Side-chain replacements in a minibinder for an ESAT-6-like protein

The target, an ESAT-6-like protein from Oscillochloridaceae: MSVYDSMISLDVELAEATIQTLNRCRDSIEQELNAMLNSSNSVVATWEGNSRVQFEAQWQEAQDRLRQIIDQITLLSQGLERTKERFREAAASFG

The starting minibinder, of 75 residues: SEIAERLEEAIRDFKKAILVAKASGEPDGRKLLKIGEKAFEKLRKKLEKEKGAEPARALLEAAERALSFVRSSLR

Predicted complex (target, then binder):
Amino acid sequence: MSVYDSMISLDVELAEATIQTLNRCRDSIEQELNAMLNSSNSVVATWEGNSRVQFEAQWQEAQDRLRQIIDQITLLSQGLERTKERFREAAASFG
Amino acid sequence: SEIAERLEEAIRDFKKAILVAKASGEPDGRKLLKIGEKAFEKLRKKLEKEKGAEPARALLEAAERALSFVRSSLR
């Protein structure tokens, strides 16, 4: 077992741990913010105040940004998954 | 991190909407604030479980600031 093989194995483990953390953070953000959006949309649908239009404009912008964040975490996790597999393949080729 | 910065921007835009709800003085505005408090508290708790990694720590700090803001707005 060489130091090189040990370093490649550690990189795969670190990448896997990071991927799992990203995915759990993404799931938590998506779940709670989607629940918040759904509950808030029910309230907004019955809103009778003068500020409804102003609120809806700001709310739509926030929703759009939250969707972008979820997409970006997904893309980052997928990219790191591919990098992890490249390291795993490199380790296997030395074996 | 880039992801934490983008979450902060989204929370800032959400804070703008909360300020409109607070300024309205109407019952529906307060209902929205309470929904936000619950959501951010649940998010904080979930991210706390993951705080050993950098993305989770930065996101946890953002969620805690959002929760603090909503609670101050409810007073």

The site is largely helical, running along the target from Thr21 to Leu76 and including a loop around Trp47. The binder meets it with three helices. Each candidate is made from the best design so far, called the parent sequence, and compared with it. All structures and changes in binding described here come from computation, and none is measured.

The first candidate, K51S, replaces a binder loop lysine that has no steady contact with the target. Predicted binding goes down, and the parent sequence stays. The complex cannot be modelled reliably, and the contacts offer no explanation.

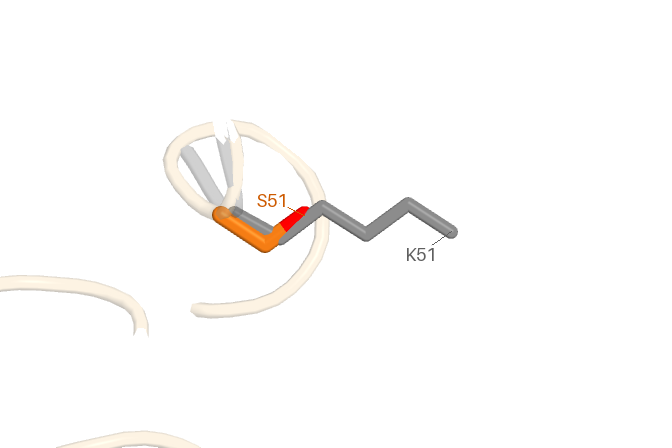
K51S, with no target residue near enough to draw; in the close-ups, old side chains are gray, new ones orange and target residues blue. Dashes in these pictures mark polar contacts in a single prediction; the text goes by what most predictions agree on, which may be fewer bonds.

E9D and A39P come together. Binder Glu9, in helix 1, forms a salt bridge with target Arg65, and binder Ala39, in helix 2, rests on target Met36. What this variant does to predicted binding is reduce it sharply, leaving no dependable model of the complex. Proline probably disrupts the helix, although the shorter reach of aspartate may also matter.

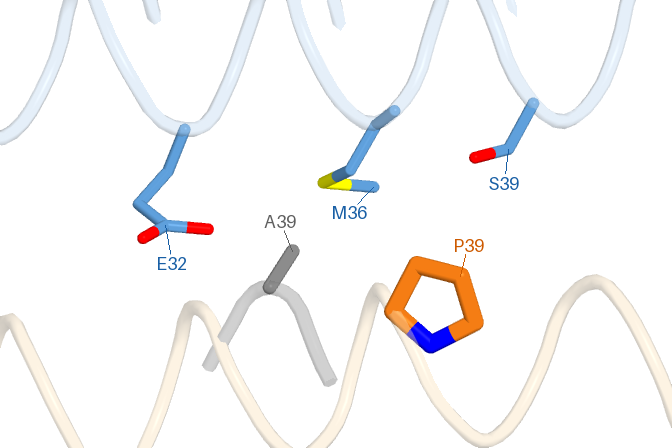
A39P beside target Glu32, Met36 and Ser39.

The next candidate pairs K16R, at a helix 1 lysine lying against target Gln58, with G52D, at a loop glycine without steady target contact. With both applied, binding is presumably much reduced, and the binder's placement is uncertain. The loop may need glycine's backbone freedom, but the two effects cannot be separated.

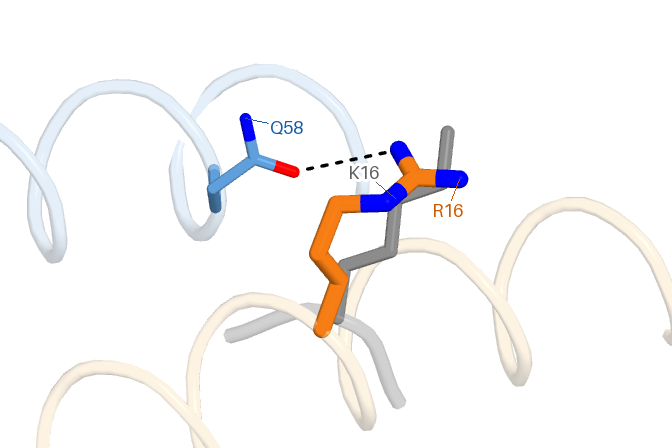
K16R beside target Gln58.

F40Y adds a hydroxyl to a helix 2 phenylalanine that only grazes target Met36. Predicted binding falls steeply, and no convincing arrangement emerges. The ring may sit in nonpolar surroundings that offer a hydroxyl neither room nor a partner.

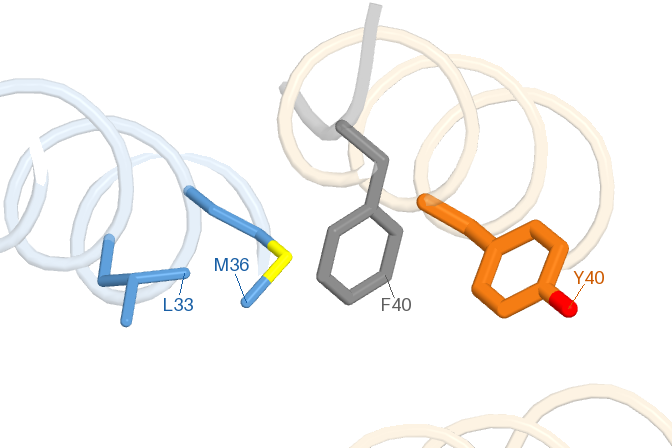
F40Y laid onto the earlier design's pose, with target Leu33 and Met36.

L47E replaces a helix 2 leucine that packs against target Cys25. The modelled effect is a large loss of binding, with no reliable docked structure. Covering cysteine probably calls for a nonpolar side chain, since polar groups are costly to withdraw from water.

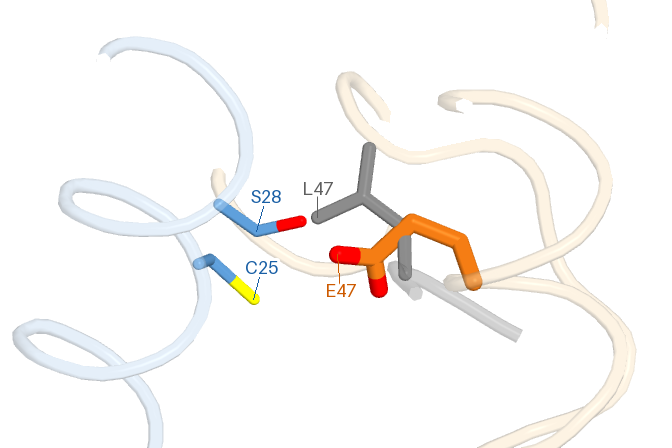
L47E beside target Cys25 and Ser28.

A21Y and P55R alter a helix 1 alanine touching target Phe55 and a helix 3 proline touching target Leu22. With these applied, binding is expected to be far weaker, and the complex is poorly defined. Tyrosine may crowd its site, or arginine may suit a leucine neighbour badly. The starting design remains the parent sequence.

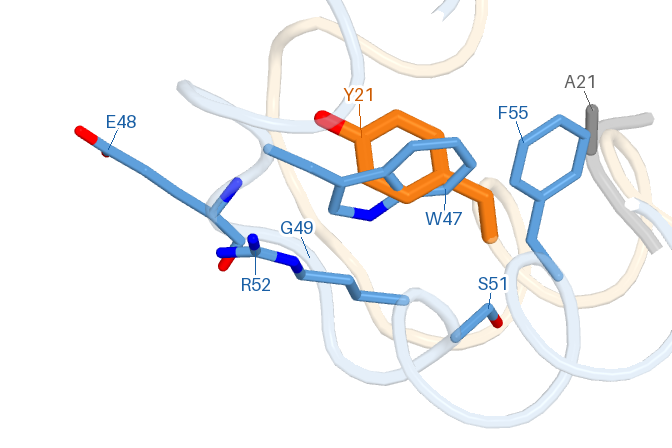
A21Y laid onto the earlier design's pose, near target Trp47, Ser51 and Phe55.

R6I and D28N each remove a charge. Binder Arg6, in helix 1, lies on target Ile69 and Gln72, while binder Asp28, in helix 2, lies on target Val43 and Trp47. Predicted binding goes up, and this candidate becomes the parent sequence. Both new residues keep the same partners. Binder Ala21 gains contact with target Trp47 as binder Leu32 loses it, and binder Glu26 leaves target Gly49 and Asn50. Uncharged side chains plausibly suit these largely nonpolar patches, though neither replacement can be credited alone.

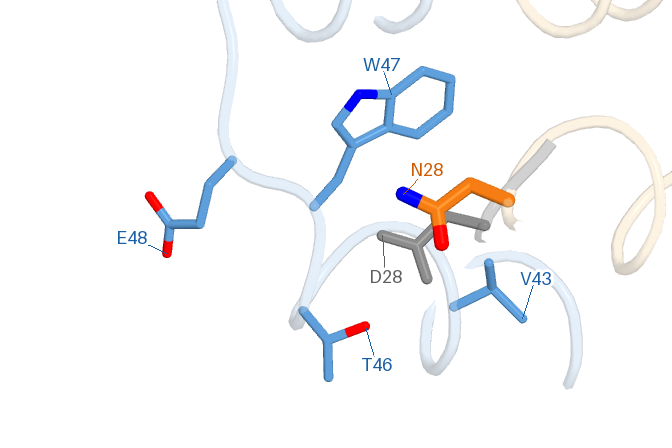
D28N beside target Val43, Thr46 and Trp47.

K31M and I35L both fall in helix 2, where Lys31 touches target Val43 and Ile35 touches target Met36 and Ser39. The variant's predicted effect is to reduce binding, so it is set aside. Met31 keeps its partner, but Leu35 retains only Ser39, and binder Phe40 also loses target Met36. Thinner coverage of that methionine may outweigh new hydrogen bonds from binder Asn28 to target Thr46 and the Val43 backbone.

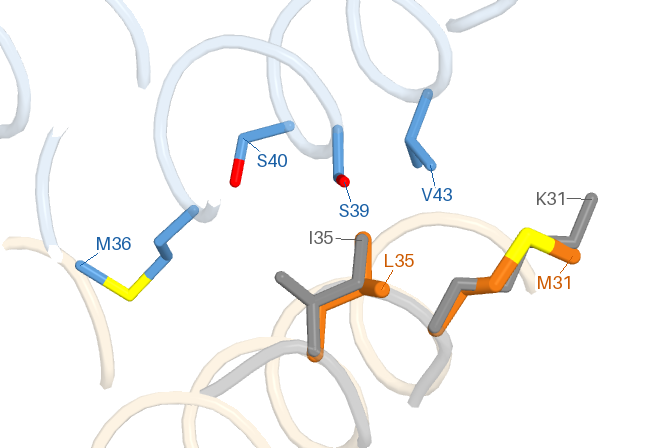
I35L and K31M with target Met36, Ser39, Ser40 and Val43.

A39Y enlarges the binder alanine on target Met36, while E50K reverses the charge of a helix 2 glutamate that touches target Cys25 and forms a salt bridge with target Arg24. With both applied, binding is presumably greatly reduced. Tyr39 adds contact with target Ala35 and a hydrogen bond to target Ser39, but binder Ile35 loses Met36, and Lys50 puts a positive charge beside Arg24. Repulsion, crowding or both may be responsible.

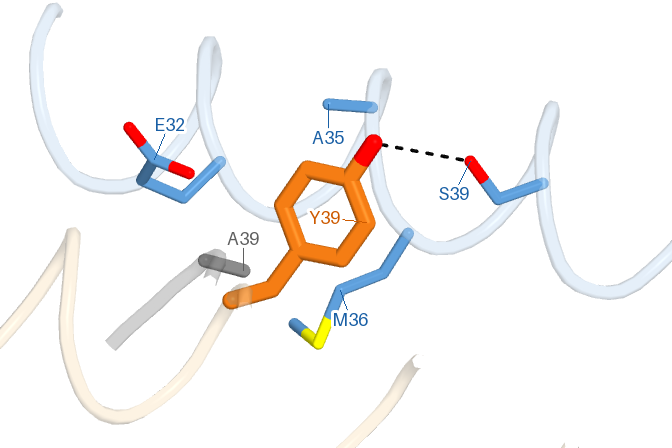
A39Y with target Glu32, Ala35, Met36 and Ser39.

K51S returns on the current parent sequence, where the loop lysine still lacks a steady target partner. Predicted binding drops heavily. Serine makes no steady contact either. Among other shifts, binder Phe40 loses target Met36 and binder Lys46 loses packing against target Glu32, but the link to the loop is unclear.

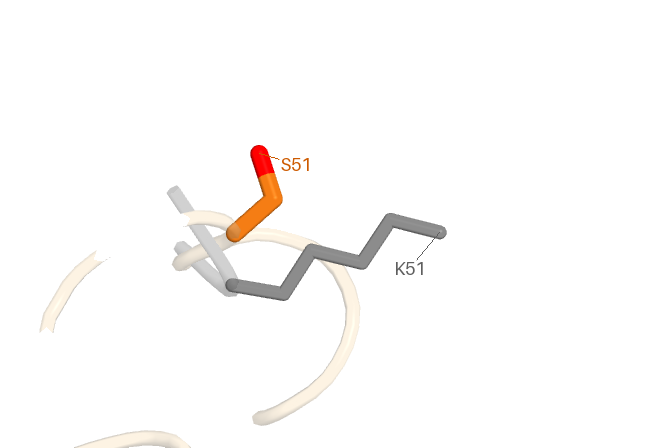
K51S, with no target residue close enough to show.

L7D and E9K change helix 1, where Leu7 packs against target Ile69 and Glu9 pairs with target Arg65. What this does to computed binding is weaken it severely, and no trustworthy complex results. Either could be the cause, since aspartate brings charge to a hydrophobic contact and lysine would repel the arginine.

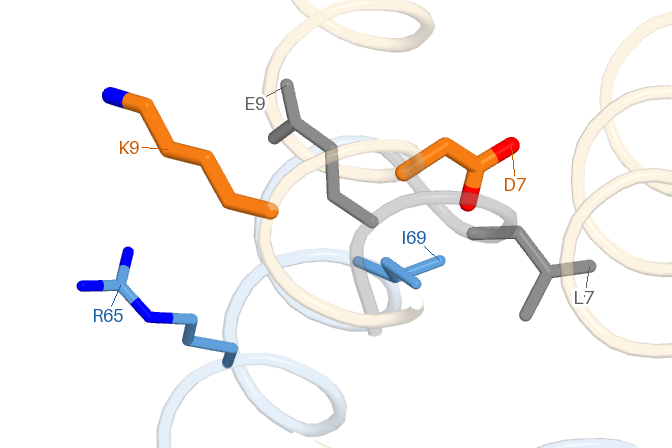
E9K and L7D with target Arg65 and Ile69.

L32F replaces a helix 2 leucine that contacts target Ser40, Val43 and Phe55. With it applied, binding is predicted to be enhanced, and the candidate becomes the parent sequence. Binder Phe32 packs against target Phe55 and Trp59, so the larger ring probably fills this aromatic patch better. In helix 1, Ile6 gains target Gln68 and Lys16 gains target Gln58, while Phe14 loses target Met36.

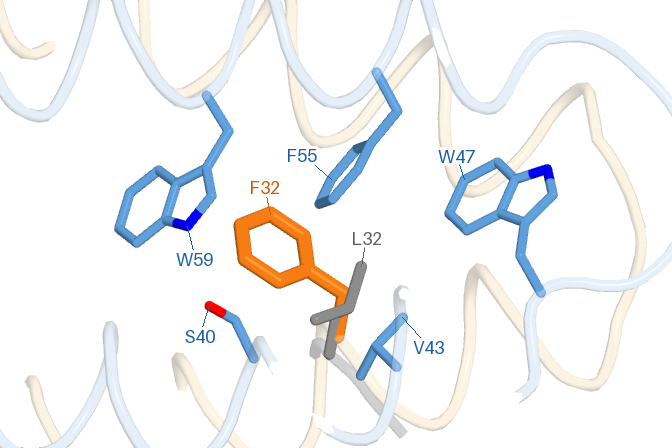
L32F among target Ser40, Val43, Trp47, Phe55 and Trp59.

A39S adds a hydroxyl to the binder alanine facing target Met36. Predicted binding goes down a long way. The serine still touches Met36, while binder Ile6 loses target Gln72. Serine's polarity and weaker helical preference may explain the loss. Together with the proline and tyrosine candidates, this suggests that the position needs a small, nonpolar, helix-forming residue.

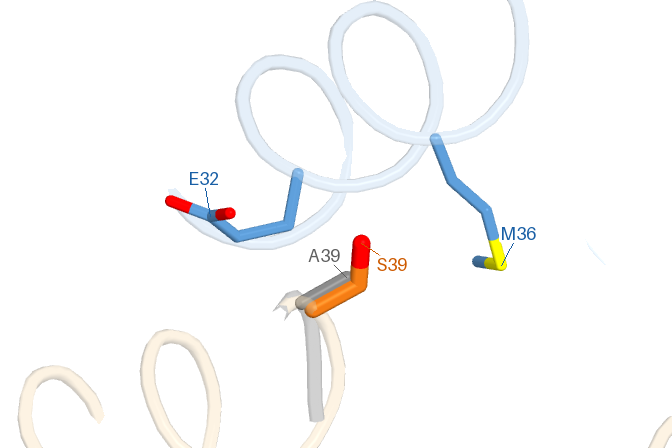
A39S beside target Glu32 and Met36.

K42R, at a helix 2 lysine resting against target Glu32, is combined with K51S, at the loop lysine with no steady partner. The predicted effect is improved binding, and both replacements enter the parent sequence. Binder Arg42 adds a salt bridge to Glu32, while Ser51 remains without steady contact. The bridge is a plausible cause, particularly as K51S alone fares poorly on earlier parents, but K42R is never tested separately.

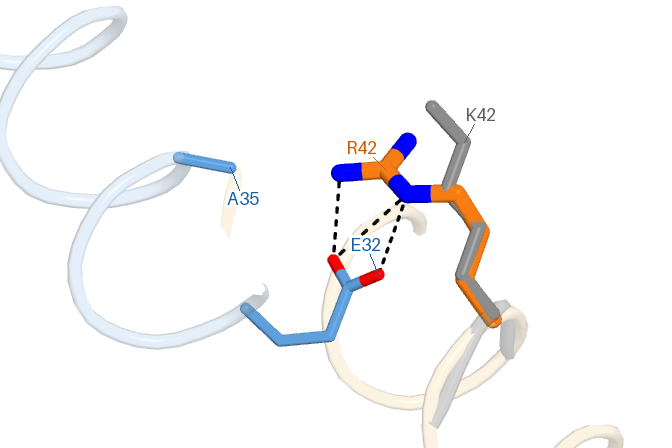
K42R beside target Glu32 and Ala35.

I6L and L47N change the binder isoleucine on target Gln68, Ile69 and Gln72 and the binder leucine on target Cys25. With both applied, binding is presumably far weaker, and the parent sequence stands. Leu6 loses Gln68, Asn47 has no steady target contact, and binder Glu50 also leaves Cys25. As with L47E, a polar residue seems ill suited to covering the cysteine, though I6L may contribute.

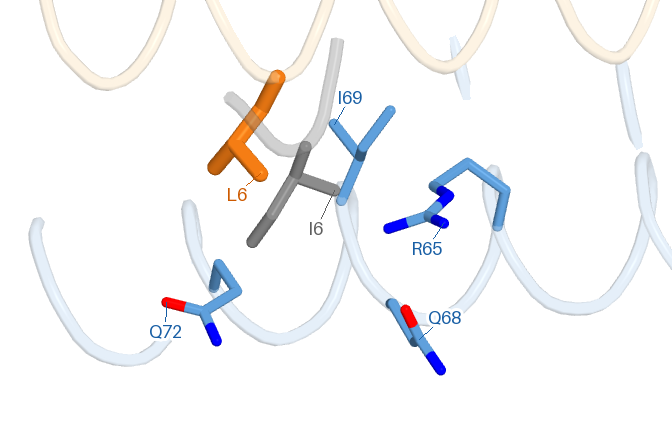
I6L with target Arg65, Gln68, Ile69 and Gln72.

E2Q alters a helix 1 glutamate that skims target Gln72, and A56F a helix 3 alanine in faint contact with target Thr21 and Cys25. Predicted binding falls markedly, so neither is kept. Binder Gln2 now packs against Gln72, and binder Phe56 against target Thr21, Leu22 and Cys25, yet binder Pro55 loses Leu22. The ring may displace existing packing, although its effect is not isolated.

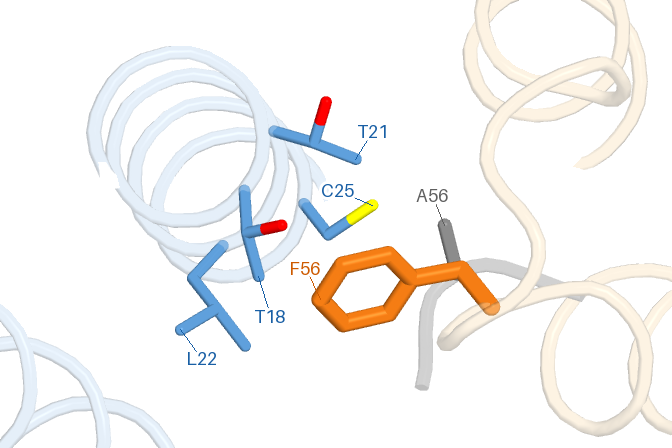
A56F with target Thr18, Thr21, Leu22 and Cys25.

The best design overall carries R6I, D28N, L32F, K42R and K51S. It is predicted to bind far better than the starting design, and its interface is modelled with confidence.

Its sequence: SEIAEILEEAIRDFKKAILVAKASGEPNGRKFLKIGEKAFERLRKKLEKESGAEPARALLEAAERALSFVRSSLR

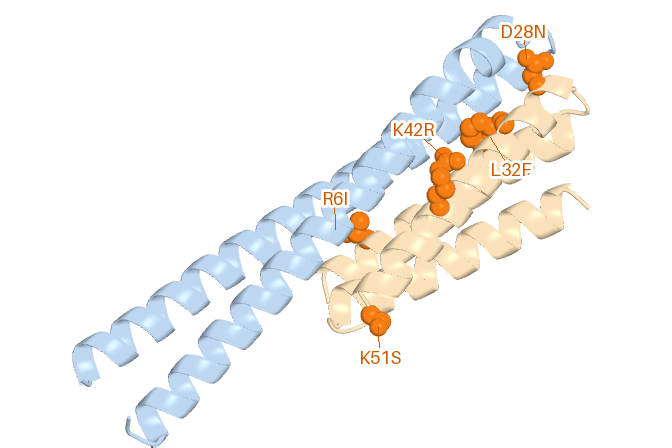
The whole final complex, with the target pale blue, the binder pale orange and side chains that differ from the start as orange spheres.

Against this target, the predictions favor a nonpolar contact surface bordered by complementary charges. The clearest preferences, each resting on a single replacement, are for binder Phe32 against target Phe55 and Trp59, Ala39 and Phe40 at target Met36, and Leu47 over target Cys25. Evidence from paired replacements is less direct, but supports binder Ile6 and Leu7 on target Ile69, Ile35 on target Met36, and neutral Asn28 beside target Val43 and Trp47. It also supports acidic residues at binder positions 9 and 50, facing target Arg65 and Arg24, and arginine at position 42, facing target Glu32.

The predictions disfavor polar groups at binder positions 39, 40 and 47, and probably also proline within helix 2, positive charges opposite the target's arginines, and bulky rings in place of binder alanines 21, 39 and 56. Added contacts do not by themselves imply better predicted binding, and even loop positions that make no steady contact with the target cannot be assumed free to change.